Scientist: What is the target, and where does the binder sit on it?

Colleague: It is a nucleic acid-binding protein from Actinomycetes. The binder, a nanobody, is modelled against a patch of helices and the neighboring strands and loops. All the structures and binding effects here are computed predictions, not laboratory measurements.

Scientist: The target sequence is: MTRFVIGADVAFRLAAERSAVDAGHQLVAPTLLRSQLLTQLYQAVRRGELTKKEADGRLDYVRSLRIRLLGDRVLQAVAWRIADQLGWPDTYDAEYVALTQLQADAFVTLDTALADAVRDLVTVAPYDALS

The starting nanobody is: QVQLQESGGGLVQAGGSLRLSCAASGNISSFVSIGWYRQAPGKEREFVAGIIVGMIFYADSVKGRFTISRDNAKNTVYLQMNSLKPEDTAVYYCAARGRGGGLPYWGQGTQVTVSS

The predicted pose of the binder on its target:
């Protein structure tokens, strides 16, 4: 069993493609994922890229992935340390990296700049590792 | 290939103490993180204590009772466990992650049993 932290961009892509995740994998994310995904879908509807019905369907698909969501005090503390170490202006990406440190094998993100920035701290796996 | 070897587990009465050791085959100053996890029967593995990006962190359930430390000269990380409770009964694992990323390394685990 491989545990992956997935970014909001990855969750969005999985929902858009209706891509299957291998049953031998476990998906983990900060509770922040819910807010980030919701906002991205809302914005897509406002831009006319999706209907509200399509956005609801994508939210349902993500829920079916059974992503384990975490947001405890230890995660917050480690995220703060990582953001500070890397000189970041906020802690959002650091929550994903911190969760990878604490609870997962690898981090999956479509953001190549983020992947490069954190590759020395955590394993970054490609999107295809999920299938 | 980094190898991690745990030792120091055993049977102890509630209120007692144990010290776990994790000996690494590589230089522990090269790890971005090294720490302790535990898994009780039928439960998911949980974080206990770790040295992560140069700072020490504890799970709330052990804070104040457990102390993590390291000895770079011996390439060893320790977990001093005081005021042990039956709820601390688990297999304790050492885990580490190198500075260049890569998959985490895990030890084989050492059993800690706390009797009431």
């Amino acid at each position: 069993m491989t545990r992956f932290v997935i970014g909001a961009d990855v969750a969005f892509r999985l929902a858009a493609e209706r891509s299957a995740v291998d049953a031998g994998h476990q998906l983990v994310a900060p509770t922040l994922l819910r807010s980030q995904l919701l906002t991205q879908l809302y914005q897509a509807v406002r831009r006319g890229e999706l209907t509200k019905k399509e956005a609801d369907g994508r939210l349902d698909y993500v829920r079916s992935l059974r992503i384990r969501l975490l947001g405890d005090r230890v995660l917050q503390a480690v995220a703060w340390r990582i953001a500070d170490q890397l000189g970041w202006p906020d802690t959002y990406d650091a929550e994903y990296v911190a969760l990878t440190q604490l609870q997962a094998d690898a981090f999956v993100t479509l953001d190549t700049a983020l992947a490069d920035a954190v590759r020395d701290l955590v394993t970054v796996a490609p999107y295809d590792a999920l299938s | 290939q980094v190898q991690l070897q745990e030792s120091g587990g055993g049977l102890v009465q509630a209120g007692g103490s144990l010290r776990l050791s994790c000996a690494a085959s590589g230089n522990i100053s090269s790890f971005v993180s090294i720490g302790w996890y535990r898994q009780a029967p039928g439960k998911e593995r949980e974080f206990v204590a770790g040295i992560i990006v140069g700072m020490i962190f504890y799970a709330d359930s052990v804070k104040g009772r457990f102390t993590i430390s390291r000895d770079n000269a011996k390439n060893t990380v320790y977990l001093q466990m005081n005021s042990l409770k039956p709820e601390d009964t688990a297999v304790y694992y050492c885990a580490a992650r190198g500075r260049g990323g890569g998959l985490p390394y895990w030890g084989q685990g050492t059993q800690v049993t706390v009797s009431s």

Numbering runs sequentially along each chain, with no antibody scheme. Each mutant is compared with the parent, meaning the best design so far. What does the binder mutation Arg97Lys do?

Colleague: It is predicted to diminish binding greatly. In the parent, Arg97 of CDR3 hydrogen-bonds to the backbone of target Thr100, Ala104 and Asp105. With lysine, no reliable complex emerges. The charge is unchanged, so the likely loss is arginine's branched guanidinium group, which can reach several backbone oxygens at once.

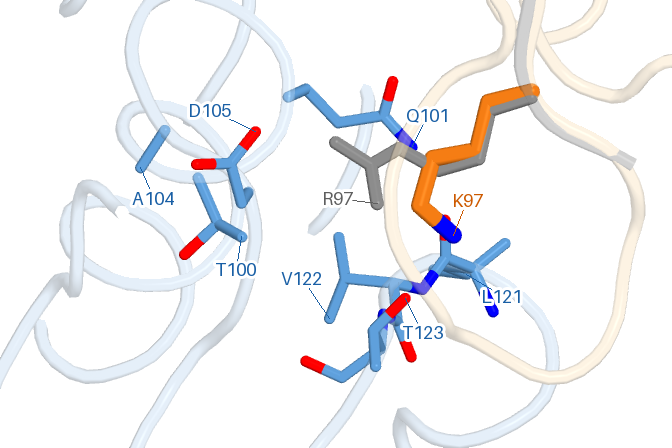
Arg97Lys overlaid on the parent's pose near target Thr100, Ala104 and Asp105, with the old side chain gray, the new one orange and target residues blue. The close-ups each come from a single predicted structure, whose polar contacts are dashed; the text follows the consensus of the predictions, so the two can differ.

Scientist: What about Gly54Glu with Phe57Tyr, in CDR2?

Colleague: That mutant is predicted to bind much more weakly. Gly54 only grazes target Arg81, while Phe57 rests against target Ala77, Val78 and Arg81. The mutant's placement is uncertain. A hydroxyl may suit that largely nonpolar patch poorly, or the loop may need glycine's flexibility, but the two effects can't be separated.

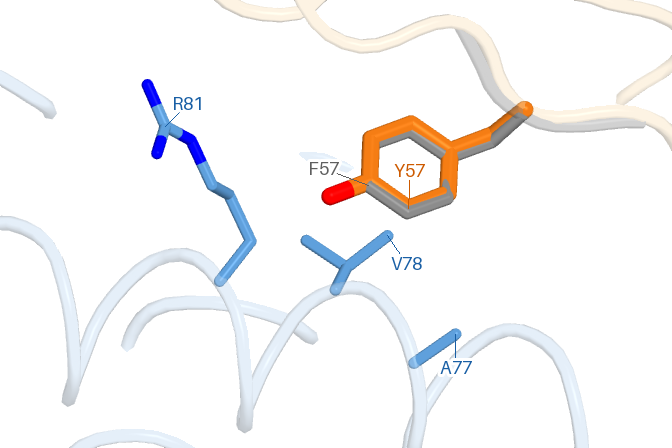
Phe57Tyr overlaid on the parent's pose, with target Ala77, Val78 and Arg81.

Scientist: And Phe57Gly alone?

Colleague: It is computed to be highly unfavorable. Glycine removes the ring covering target Ala77, Val78 and Arg81, and the nanobody no longer docks convincingly. This suggests that packing against that helix is an important anchor.

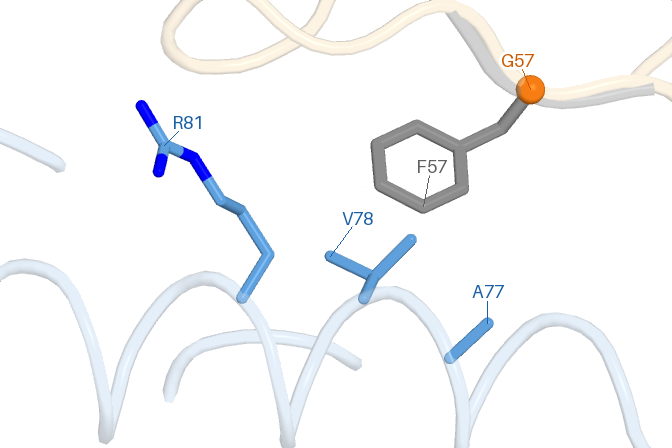
Phe57Gly on the parent's pose, beside target Ala77, Val78 and Arg81.

Scientist: How does Phe57Trp with Gly101Arg fare?

Colleague: The pair is predicted to weaken binding sharply. Tryptophan puts a larger ring where phenylalanine meets the helix. In CDR3, arginine replaces a glycine that skims target Arg119, Asp120, Val122 and Thr123. Either could crowd the interface, and there is no dependable structure to distinguish them.

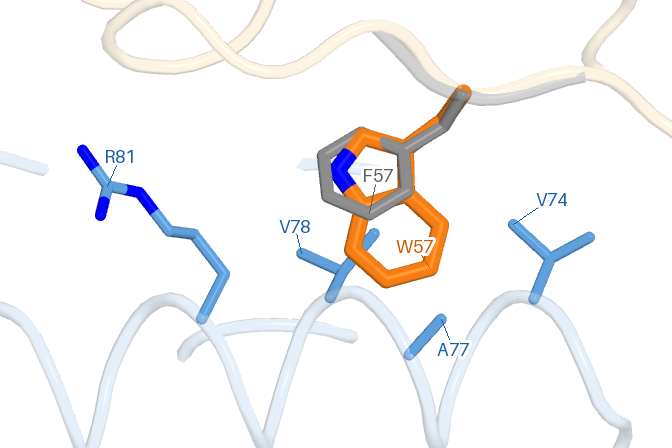
Phe57Trp on the parent's pose, with target Val74, Ala77, Val78 and Arg81.

Scientist: What happens with Leu103Phe, in CDR3?

Colleague: This mutant is predicted to bind far more weakly. Leu103 lies against target Thr123 and hydrogen-bonds to it through its own backbone. Phenylalanine is also hydrophobic and could keep that bond, yet the mutant has no trustworthy pose. The contacts don't explain why.

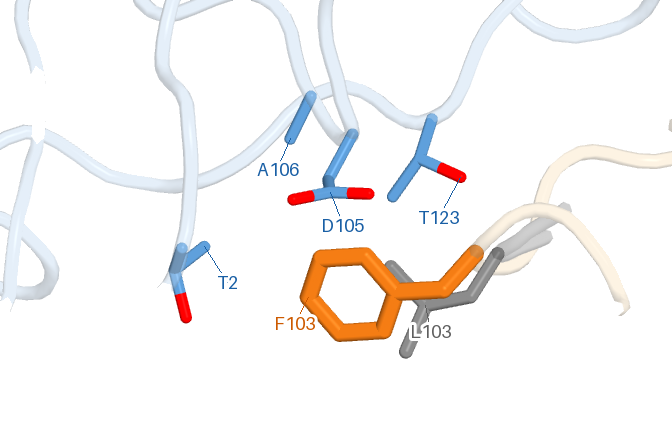
Leu103Phe with target Thr2, Asp105, Ala106 and Thr123.

Scientist: And Gly100Arg, in the same loop?

Colleague: It is predicted to diminish binding severely. Gly100 makes only glancing contact with target Arg119 and Asp120, and the mutant can't be placed with confidence. Arginine might pair with the aspartate, but it also brings bulk and a like charge toward Arg119. The loop may simply need glycine here.

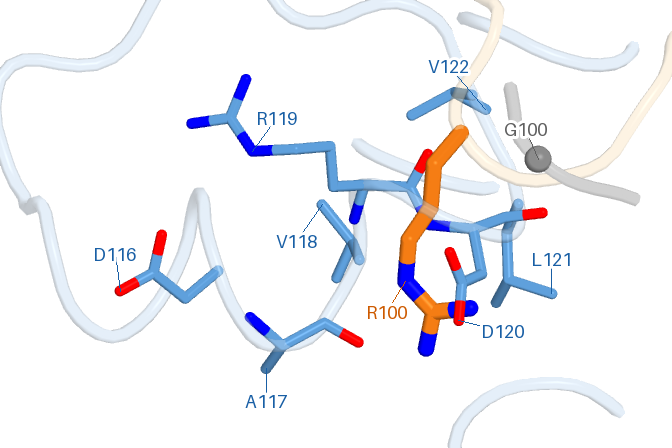
Gly100Arg on the parent's pose, along target residues Asp116 to Val122.

Scientist: Back in CDR2, what do Gly54Ser and Met55Tyr do together?

Colleague: They are computed to be strongly unfavorable. Both positions lie by target Arg81, which Met55 packs against and Gly54 hardly reaches. No clear binding mode remains. A rigid ring may fit worse than flexible methionine, or serine may constrain the turn.

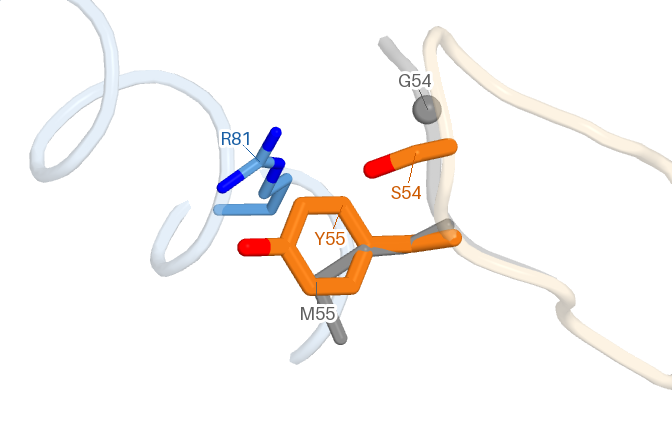
Met55Tyr and Gly54Ser on the parent's pose, beside target Arg81.

Scientist: What about Tyr58Leu with Gly102Asp?

Colleague: That combination is predicted to weaken binding greatly. Tyr58 in CDR2 just brushes target Val74, and the backbone of Gly102 in CDR3 hydrogen-bonds to target Thr123. Aspartate could disturb that close approach, but the mutant's structure is unreliable, and losing the tyrosine may matter too.

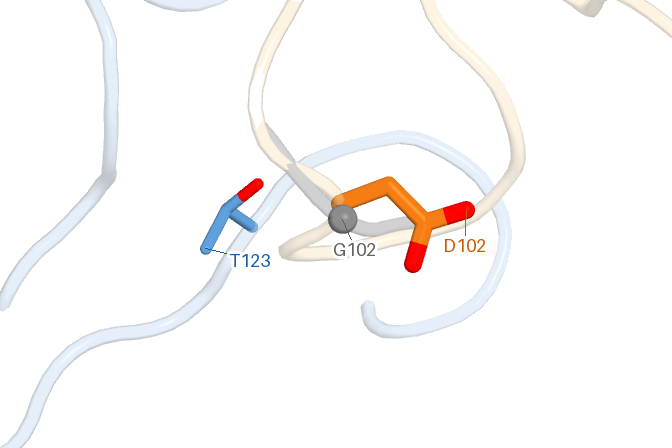
Gly102Asp on the parent's pose, beside target Thr123.

Scientist: How does Tyr58Lys do by itself?

Colleague: The mutant is predicted to bind much more weakly. It has no well-defined pose, which the tyrosine's faint contact with target Val74 doesn't account for. Perhaps the ring supports the nanobody's own structure next to Phe57.

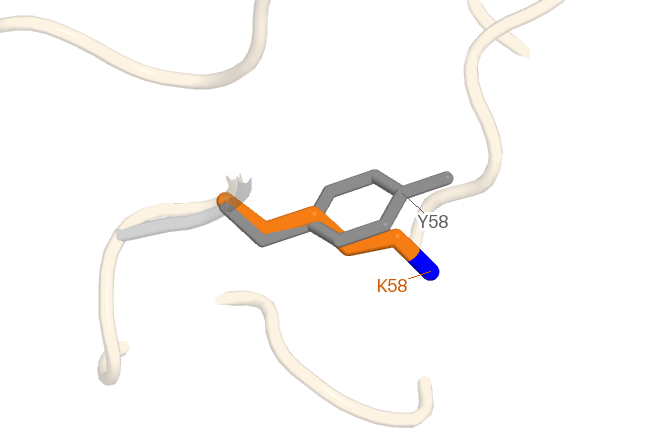
Tyr58Lys on the parent's pose, with no target residue close enough to draw.

Scientist: And Ser33Leu, in CDR1?

Colleague: It is computed to be very unfavorable. Ser33 hydrogen-bonds to target Gln101, and with leucine there is no credible docking. Leucine lacks the hydroxyl and takes more room, so this spot probably prefers something small and polar.

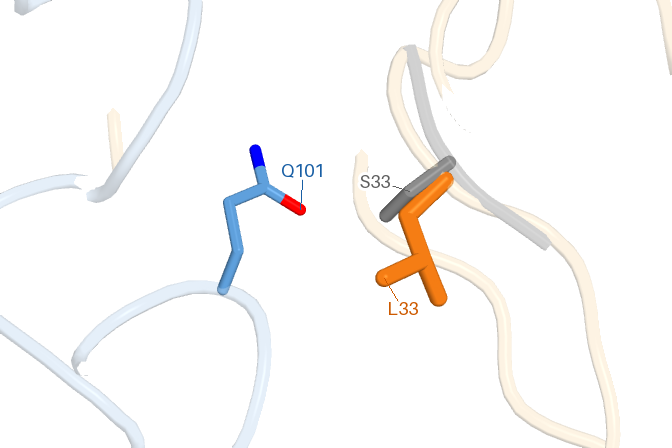
Ser33Leu on the parent's pose, beside target Gln101.

Scientist: What comes of Met55Glu with Leu103Phe?

Colleague: Together they are predicted to boost binding greatly, and this mutant replaces the starting design as the parent. Glu55 packs against target Arg81 as methionine does, while adding a complementary negative charge. Phe103 keeps leucine's packing and backbone hydrogen bond with target Thr123, and spreads onto target Thr2, Asp105 and Ala106.

Scientist: How does that square with Leu103Phe alone?

Colleague: Those two mutants differ only at position 55, so glutamate makes the difference when Phe103 is present. It may steady the complex enough for the ring to settle. Without Met55Glu alone, we can't tell how much phenylalanine adds.

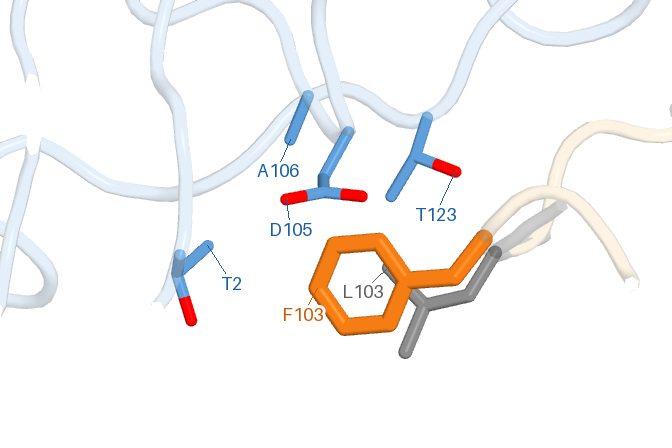
Leu103Phe in the double mutant, with target Thr2, Asp105, Ala106 and Thr123.

Scientist: On that parent, what does Gly98Glu do?

Colleague: It is predicted to strengthen binding, so it joins Glu55 and Phe103 in the parent. This CDR3 position has only marginal contact with target Asp120 before and after, leaving the gain unexplained. An effect on loop shape is possible.

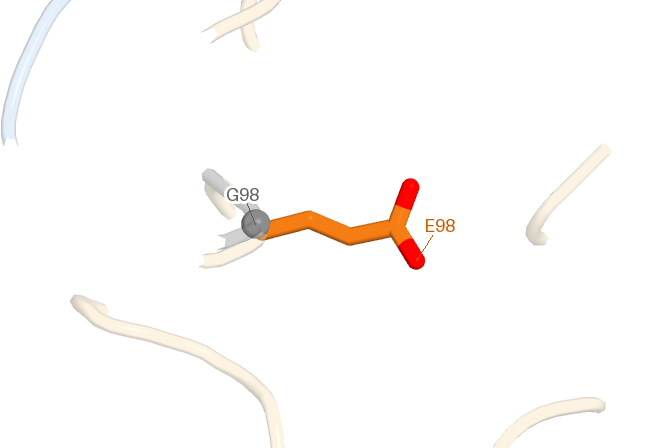
Gly98Glu, with no target residue close enough to draw.

Scientist: What about Arg99Ser with Gly102Ile?

Colleague: They are predicted to diminish binding sharply. In the current parent, Arg99 packs against target Asp120 and forms a salt bridge with it, while Gly102 has its backbone bond to target Thr123. The mutant docks differently: Ser99 hydrogen-bonds to target Asp90, and Ile102 meets target Ala8, Asp9, Phe12, Gln36 and Gln40. Those contacts belong to another surface and apparently don't compensate for the original ones. Either mutation could drive the move.

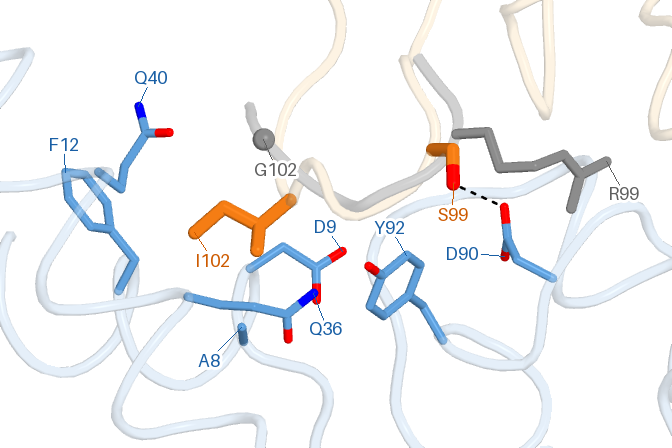
Gly102Ile and Arg99Ser, with the parent overlaid on the mutant's pose, near target Phe12, Gln36, Gln40 and Asp90.

Scientist: And Phe103Gly?

Colleague: That mutant is predicted to bind far more weakly. It loses the ring lying across target Thr2, Asp105 and Thr123, and its position on the target becomes uncertain. Backbone alone seems insufficient here, and glycine may also loosen the loop.

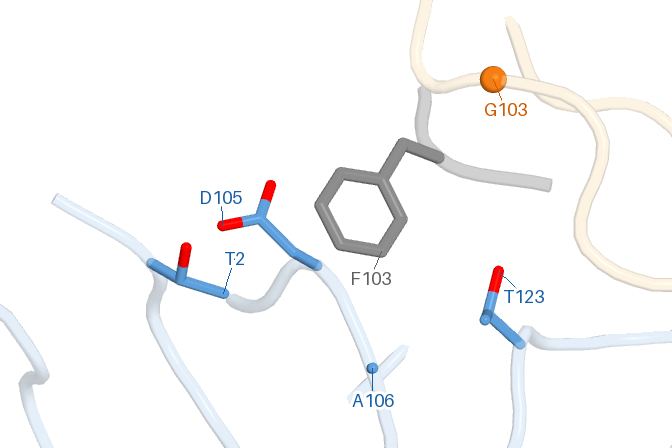
Phe103Gly on the parent's pose, with target Thr2, Asp105, Ala106 and Thr123.

Scientist: How do Arg97Ile and Gly101Val fare together?

Colleague: They are computed to be highly unfavorable. Ile97 can't make arginine's hydrogen bonds to the backbone of target Thr100, Ala104 and Asp105, and merely brushes target Gln101 and Leu121. Val101 grazes only target Thr123, where glycine also skims Arg119 and Val122. Elsewhere, binder Gly100 loses its backbone-to-backbone bond with target Asp120, Val53 its packing on target Arg81, and Phe103 its packing on target Thr2. Losing arginine is a plausible cause, given Arg97Lys, though valine may contribute.

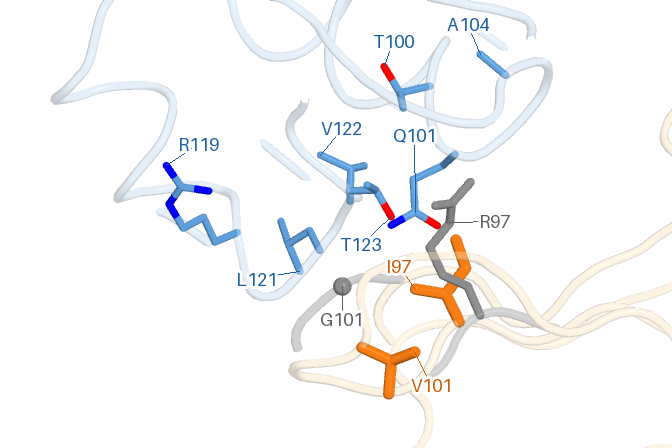
Arg97Ile and Gly101Val with target Thr100, Gln101, Ala104, Leu121 and Thr123.

Scientist: What does Ile52Leu with Phe57Tyr do in CDR2?

Colleague: The pair is predicted to weaken binding. Position 52 shifts its packing from target Val78 to Leu102, and Tyr57 keeps target Ala77 and Val78 but loses Arg81. Binder Val53 also stops packing against target Arg81 and Gln85, although binder Pro104 gains contact with target Asp105. CDR2 seems to cover the helix less well, with neither mutation isolated as the cause.

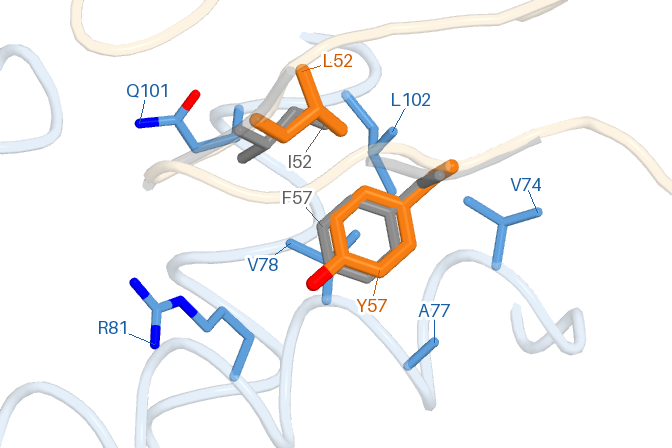
Phe57Tyr and Ile52Leu with target Ala77, Val78, Arg81 and Leu102.

Scientist: And Arg99Tyr?

Colleague: It is predicted to diminish binding greatly. Arginine's salt bridge and packing with target Asp120 give way to slight contact with Asp120 and Leu121. Binder Phe103 also comes off target Thr2. New packing by binder Ile52 on target Leu102, and Pro104 on target Asp105, doesn't make up for it. The charge pair probably matters, and neutral tyrosine can't supply it.

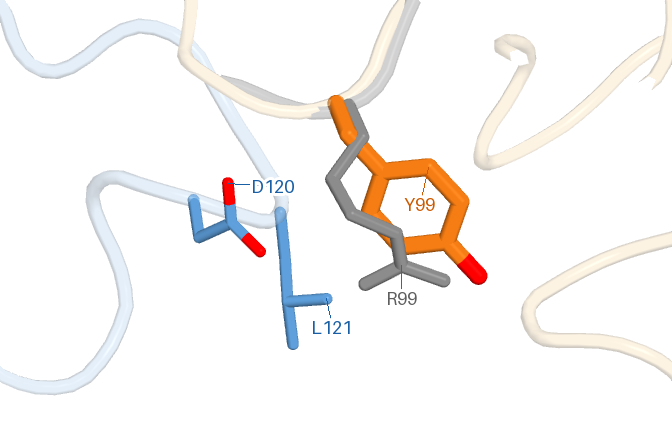
Arg99Tyr with target Asp120 and Leu121.

Scientist: What about Phe57Ala with Gly100Tyr?

Colleague: This mutant is predicted to bind much more weakly. Alanine removes the ring from target Ala77, Val78 and Arg81, while tyrosine adds bulk where Gly100 bonds backbone to backbone with target Asp120. No convincing complex results. Either could be responsible, since single mutations at both positions are computed to be unfavorable in the starting design.

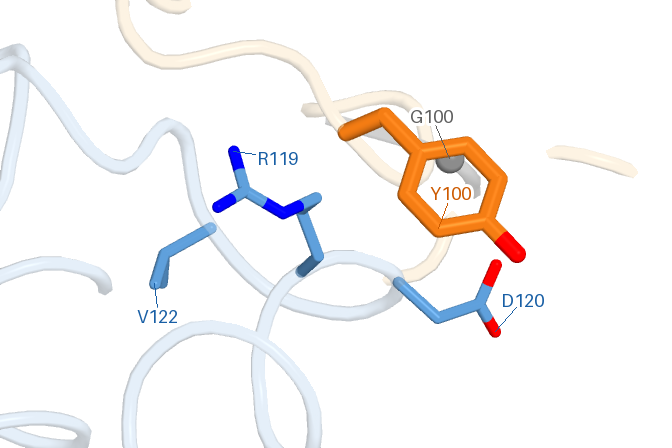
Gly100Tyr on the parent's pose, near target Arg119, Asp120 and Val122.

Scientist: Which design comes out best overall?

Colleague: The one carrying Met55Glu, Gly98Glu and Leu103Phe. It is predicted to bind far more tightly than the start, and its confidently modelled interface includes a salt bridge from Glu55 to target Arg81.

Its sequence is: QVQLQESGGGLVQAGGSLRLSCAASGNISSFVSIGWYRQAPGKEREFVAGIIVGEIFYADSVKGRFTISRDNAKNTVYLQMNSLKPEDTAVYYCAARERGGGFPYWGQGTQVTVSS

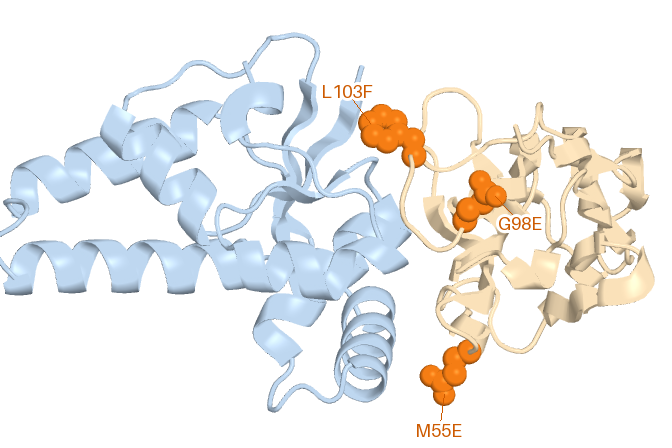
The whole final complex, with the target pale blue, the binder pale orange and the side chains changed by Met55Glu, Gly98Glu and Leu103Phe as orange spheres.

Scientist: So what does this target want from a binder?

Colleague: Along the target helix bearing Ala77, Val78 and Arg81, the predictions favor phenylalanine at binder position 57, flanked by Ile52 and Val53, with glutamate at 55 to meet the arginine. They also favor small, polar Ser33 opposite target Gln101.

In CDR3, they favor arginine at 97 for the target's backbone and at 99 for target Asp120. Phe103 suits the surface formed by target Thr2, Asp105 and Thr123, though only alongside Glu55 among these mutants. Glu98 is favored for unclear reasons.

The modelled framework contributes too, although no mutant tests it: Tyr37 and Phe47 meet target Leu102, while Glu44 and Asp60 pair with target Arg68 and Arg73, respectively.

The predictions argue against stripping the rings from 57 or 103, replacing either of those CDR3 arginines, or treating Tyr58 as free because it hardly contacts the target. They also favor keeping glycines at 100 to 102, where the loop's backbone runs along the target, though the evidence for 101 and 102 comes only from paired mutations.